Sequence variants of a minibinder against RPABC3

The target is RPABC3, a subunit shared by RNA polymerases I, II and III: MAGILFEDIFDVKDIDPEGKKFDRVSRLHCESESFKMDLILDVNIQIYPVDLGDKFRLVIASTLYEDGTLDDGEYNPTDDRPSRADQFEYVMYGKVYRIEGDETSTEAATRLSAYVSYGGLLMRLQGDANNLHGFEVDSRVYLLMKKLAF

The starting design is a 77-residue minibinder: SREERERRLAEFKEALAEAARRGEFPPAQVERLQRLIEGATPEKFRARRRQLIREFDNEMMGSESGIRMYRALFPGQ

The two are predicted to dock like this:
Amino acid sequence: MAGILFEDIFDVKDIDPEGKKFDRVSRLHCESESFKMDLILDVNIQIYPVDLGDKFRLVIASTLYEDGTLDDGEYNPTDDRPSRADQFEYVMYGKVYRIEGDETSTEAATRLSAYVSYGGLLMRLQGDANNLHGFEVDSRVYLLMKKLAF
Amino acid sequence: SREERERRLAEFKEALAEAARRGEFPPAQVERLQRLIEGATPEKFRARRRQLIREFDNEMMGSESGIRMYRALFPGQ
Repeated sequence: MAGILFEDIFDVKDIDPEGKKFDRVSRLHCESESFKMDLILDVNIQIYPVDLGDKFRLVIASTLYEDGTLDDGEYNPTDDRPSRADQFEYVMYGKVYRIEGDETSTEAATRLSAYVSYGGLLMRLQGDANNLHGFEVDSRVYLLMKKLAF
Repeated sequence: SREERERRLAEFKEALAEAARRGEFPPAQVERLQRLIEGATPEKFRARRRQLIREFDNEMMGSESGIRMYRALFPGQ
């Protein structure tokens, strides 16, 4: 995929189940519709309000260029090169800081947990290793999020 | 539109200038943002959204100035 490390649709199952520490941030507990993924995600709700039962598209990408062009320099892109962010409502930039697997697993498929920090807002994305193989410790990623309208 | 892009750049500059005057964020962070928009046209401002968003952390995203800057970058919010 052109710079996309992960993409799925999530249901918000719980919000701040352990109580709220900061008024501007909520911790979402979400489940995947497609890949049996579990997501814990901190969101700035002053910018992007979220309610129980909301569904949203989540994309984790290495670049905001839709064609996957590496985000490595100050090239002067033309107006013709669209930003991936234009299709989404909420964007964060972060760093993968931990990838954790189950060392005691006896199954063919391994579950992994990928942890990302978006300037102090945390994400844990957990599920089948086949869906998480694009994540690397210390790599930089964009989180892109859009609520599905009904 | 061209007029909307000019308005967004102006709003970003105003919010960043206010944050700098108030000392709301670490000086190095403010200086990096200032460098990215120095002399920028509305087109270059739009093209540099990927570099600009990299400076947004929890503190900036939660501040009034930071929210204004974020909304200038991503006005569909």

The site spans several target strands, their neighbouring loops and a bit of helix. It offers nonpolar surface at I47, L64, V91 and L121, aromatic rings at Y93 and Y142, and charges at R24, D71 and D86. The binder meets it mainly with helices 3, 4 and 5. All structures and binding effects here are computed, not measured.

Each variant is made from and compared with the template, the best design so far, which at first is the starting design. Replacements are always in the binder.

Q: In helix 5, Y70 rests against target I47 and hydrogen-bonds to the backbone of target V91. What does Y70->E do?

A: It is predicted to be deleterious, and no reliable bound structure emerges. Glutamate probably fits poorly because it puts a charge where a ring covered nonpolar surface.

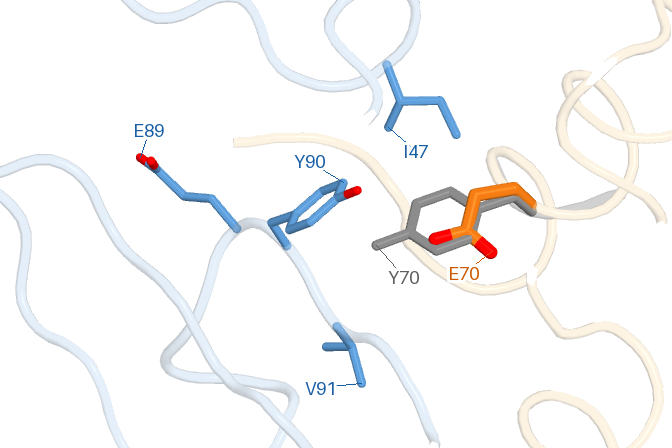
Y70->E laid onto the template's pose, with the old side chain gray, the new one orange, and target I47, E89, Y90 and V91 blue. In every panel, a dashed line is a polar contact in that particular model; the description keeps to bonds found in a majority of the models.

Q: Loop residue D57 lies against target G119. What if it changes along with Y70, the contact to target I47 and V91, in D57->T/Y70->W?

A: The variant ranks lower, and its placement is uncertain. Tryptophan may be too bulky, but either replacement could be responsible.

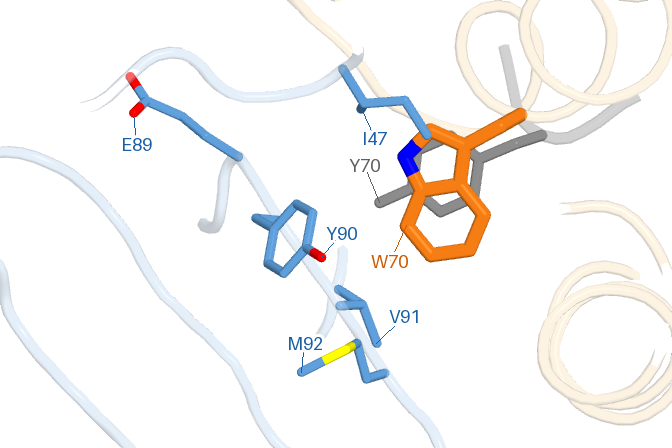
Y70->W near target I47, V91 and M92.

Q: L36, in helix 2, has no consistent target contact. How does L36->K/Y70->L fare, with leucine taking the tyrosine's place by target I47?

A: This pair also ranks lower, with no dependable pose. Leucine lacks the ring and hydroxyl, though a lysine at 36 might also disturb the binder's fold.

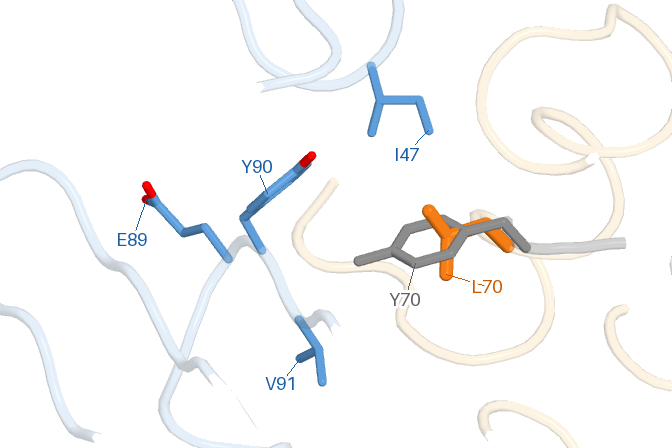
Y70->L near target I47, Y90 and V91.

Q: R71, in helix 5, only grazes target Q46. What follows from R71->T?

A: The replacement is predicted to be deleterious and leaves the binding mode unresolved. So faint a contact hardly explains this; threonine's low helix propensity may contribute.

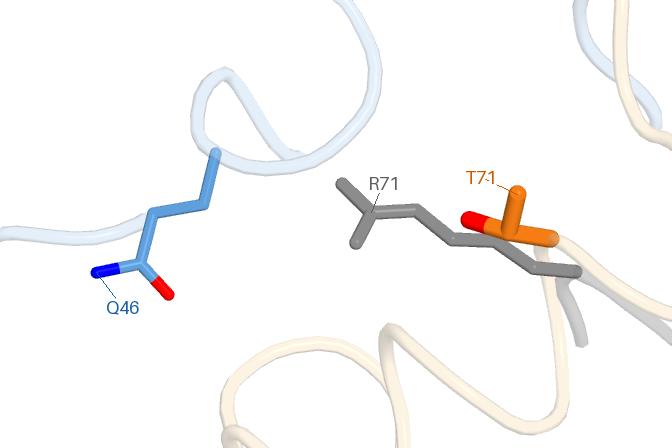
R71->T beside target Q46.

Q: What about Y70->I/R71->D, which changes both neighbours facing target Q46, I47 and V91?

A: It ranks lower, without a trustworthy model of the complex. Losing the tyrosine, reversing the charge at 71, or both could account for it.

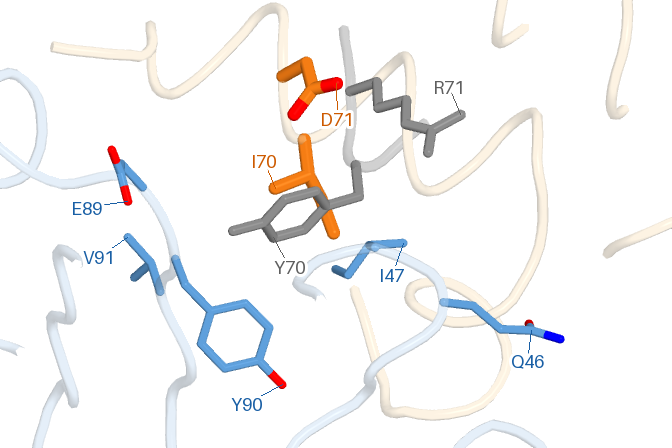
Y70->I/R71->D with target Q46, I47 and V91.

Q: I67, in helix 5, nestles against target Q46 and I47. How does I67->V compare?

A: Valine ranks lower, and the binder cannot be placed with confidence. One carbon smaller, it may cover those target residues less well.

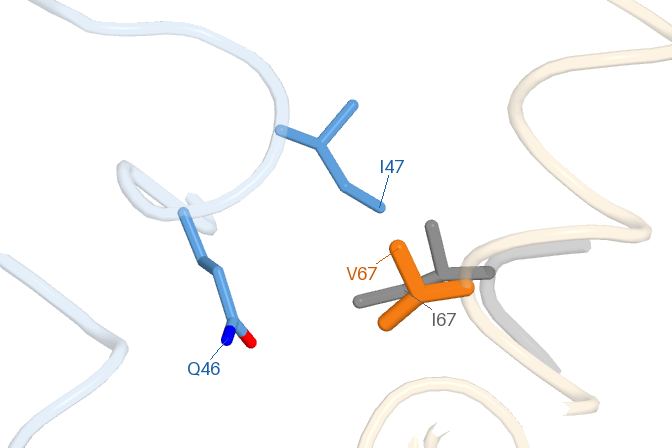
I67->V beside target Q46 and I47.

Q: M61, in helix 4, touches target I47 and hydrogen-bonds through its backbone to target N44. What is the effect of M61->L?

A: The predicted effect is deleterious, and the new contacts are unclear. Branched leucine may not fit where flexible methionine does.

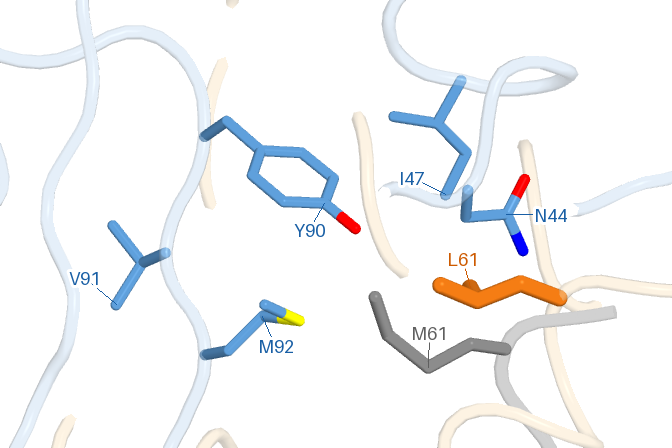
M61->L near target N44, I47 and V91.

Q: I53, in helix 3, leans on target Y142. What happens with I53->Y?

A: The variant ranks lower and has no well-defined pose. The larger ring may crowd this spot. The starting design remains the template.

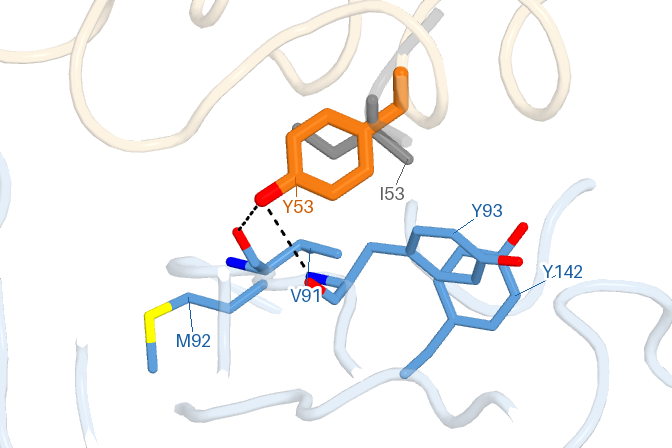
I53->Y near target V91, Y93 and Y142.

Q: R5, in helix 1, makes no lasting target contact. R50, in helix 3, touches target L64, Y65 and D71, with a hydrogen bond to Y65, a salt bridge to D71 and a bond from its backbone to target Y142. What does R5->K/R50->P do?

A: It ranks far higher and becomes the template. P50 keeps the packing against target L64 and D71 but gives up the polar bonds, while binder Q51 gains a hydrogen bond to the backbone of target D71. Compact proline may let helix 3 settle more favorably. K5 still has no regular partner on the target, making P50 the likelier cause, although neither replacement is tested alone.

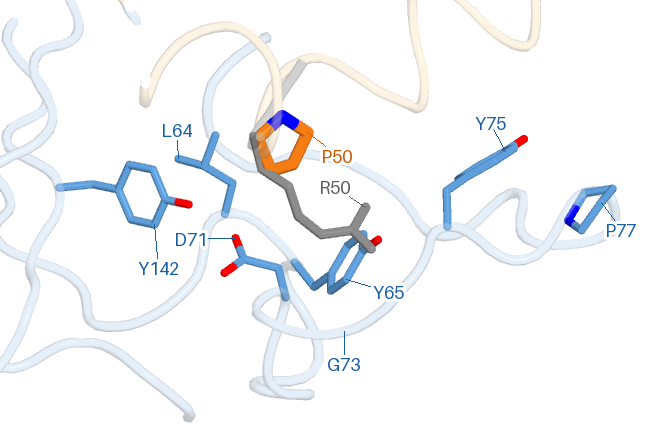
R50->P among target L64, Y65, D71 and Y142.

Q: In this template, Y70 still meets target I47 and the V91 backbone. How does Y70->K fare?

A: It is predicted to be strongly deleterious, and no credible pose results. Lysine probably cannot reproduce the flat ring and its precisely placed hydroxyl.

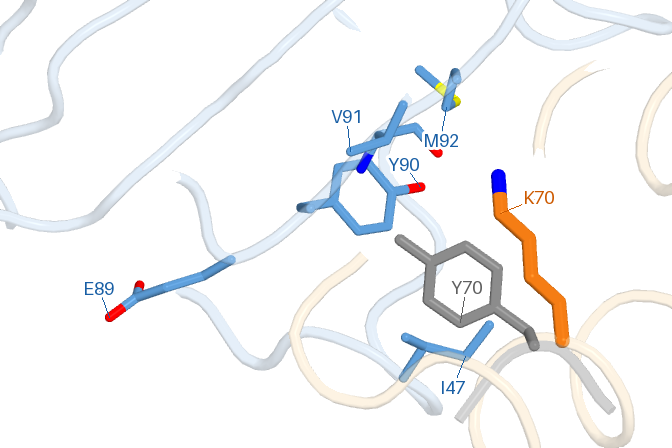
Y70->K laid onto the template's pose, near target I47, V91 and M92.

Q: S63 sits in the loop between helices 4 and 5, with no persistent target contact. What comes of S63->T?

A: The variant ranks higher, so T63 is carried forward. It makes no regular contact either, but binder R71 now rests on target I47. The effect may be indirect, through the shape of the loop.

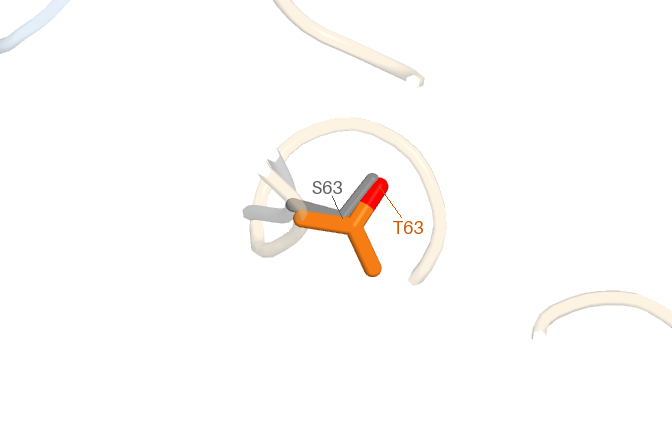
S63->T, with no target residue near enough to draw.

Q: Y70->F removes just the hydroxyl from the residue facing target I47 and V91. Where does it rank?

A: Far lower. F70 packs against both residues, but the hydrogen bond to the V91 backbone is gone. Binder I53 and R71 lose their packing on target Y142 and I47 respectively, although binder Q51 gains a bond to the backbone of target G73. The hydroxyl appears to anchor this region, which fits every other variant at position 70.

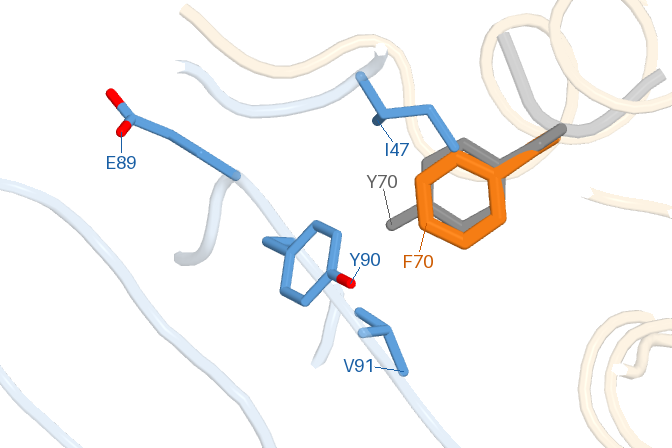
Y70->F with target I47, Y90 and V91.

Q: In the current template, R48 of helix 3 lies against target Y75. What does R48->E change?

A: It is predicted to be deleterious. E48 still touches Y75, joined by binder A47, but target Y142 loses its packing with binder I53 and its hydrogen bond with binder R54. The charge reversal may shift helix 3.

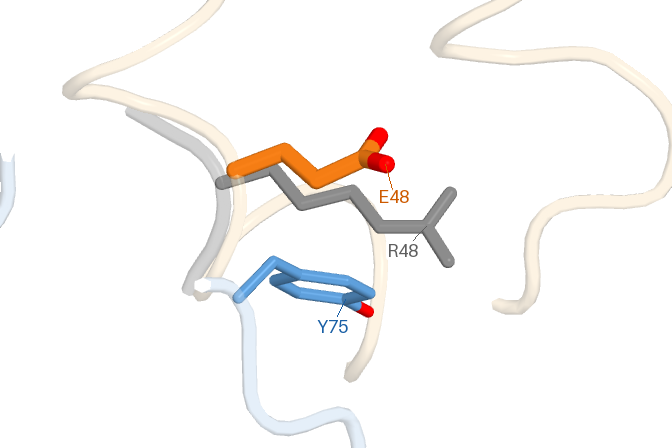
R48->E beside target Y75.

Q: N58, in helix 4, hydrogen-bonds to target R24, pairs backbone to backbone with target G119 and touches target L121. What about N58->E?

A: Glutamate ranks lower. It keeps the G119 bond and packs against target G120 and L121, but loses the bonds to R24 and forms no salt bridge in their place. Binder I53 picks up target Y93, while binder R71 leaves target I47. The longer side chain probably has the wrong geometry for R24, despite its complementary charge.

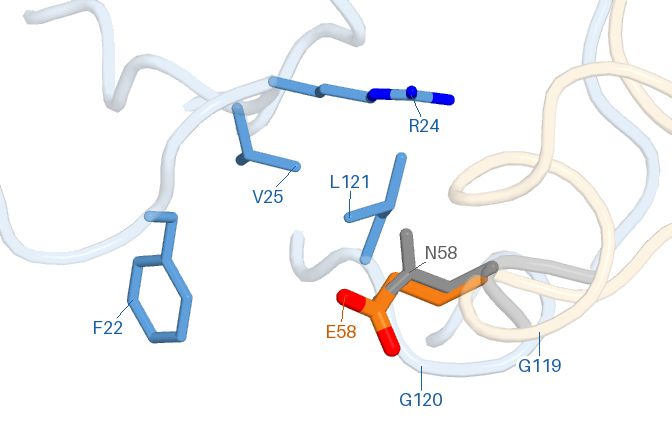
N58->E among target R24, G119, G120 and L121.

Q: R49, in helix 3, forms a salt bridge with target D86, and loop residue F74 covers target A85 and V91. How does R49->K/F74->Y compare?

A: The pair is predicted to be strongly deleterious. Both new residues keep those contacts, and binder P50 loses its packing on target D71, which hardly explains so large a drop. A hydroxyl on nonpolar surface or a less effective salt bridge might be costly, but the two cannot be separated here.

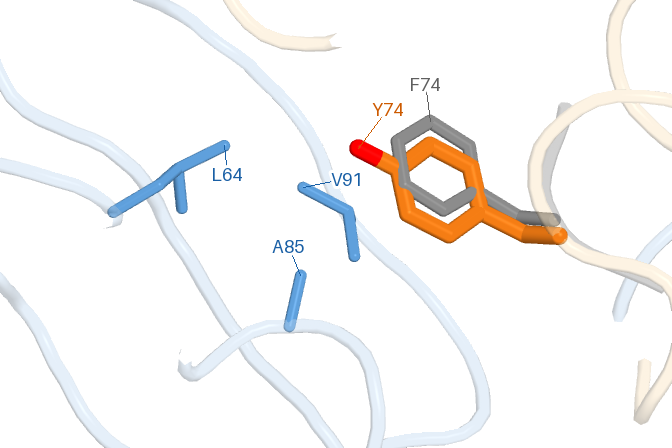
F74->Y near target L64, A85 and V91.

Q: G62, in helix 4, just brushes target R24. What is the result of G62->Q?

A: It is predicted to be beneficial and joins the template. Q62 lies against target F22 and bonds through its backbone to R24. That arginine also gains a hydrogen bond with the backbone of binder T63 and a salt bridge with binder E64. Glutamine likely adds packing while steadying the end of the helix.

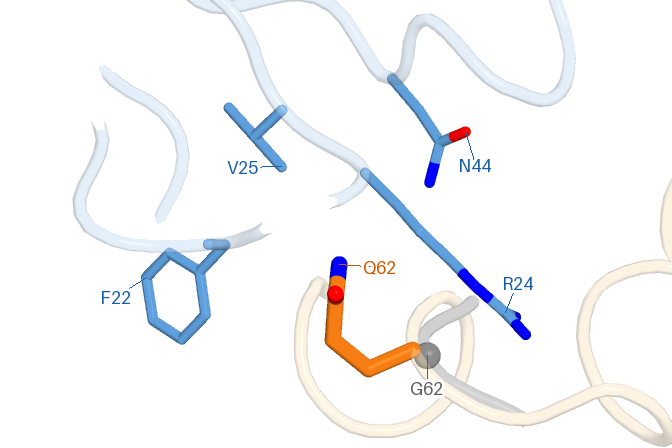
G62->Q near target F22, R24 and N44.

The best design overall carries R5->K/R50->P/G62->Q/S63->T, ranks far higher than the start and has a confidently predicted interface. Its sequence is: SREEKERRLAEFKEALAEAARRGEFPPAQVERLQRLIEGATPEKFRARRPQLIREFDNEMMQTESGIRMYRALFPGQ

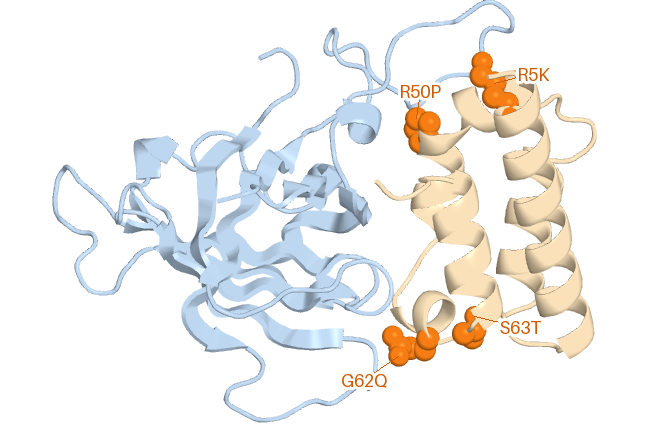
The final complex, with the target pale blue, the binder pale orange and the side chains that differ from the start as orange spheres.

For this target, the predictions favor tyrosine at binder position 70, with its ring on target I47 and its hydroxyl at the V91 backbone. Around it they favor closely fitted nonpolar side chains: M61 and I67 on target I47, I53 on target Y142, and F74 on target A85 and V91. In helix 3, the modelled interface pairs R46 and R49 with target D86 and R54 with target D71, while P50, favored together with K5, packs against target L64. Near target F22 and R24, the preferred design has neutral polar N58, Q62 and T63, followed by acidic E64.

The predictions argue against replacing Y70, placing glutamate at 48 or 58, putting tyrosine at 53 or exchanging R71 for threonine. They also disfavor I67->V, M61->L and the pair R49->K/F74->Y, suggesting that this site is sensitive to a side chain's exact shape as well as its chemical class.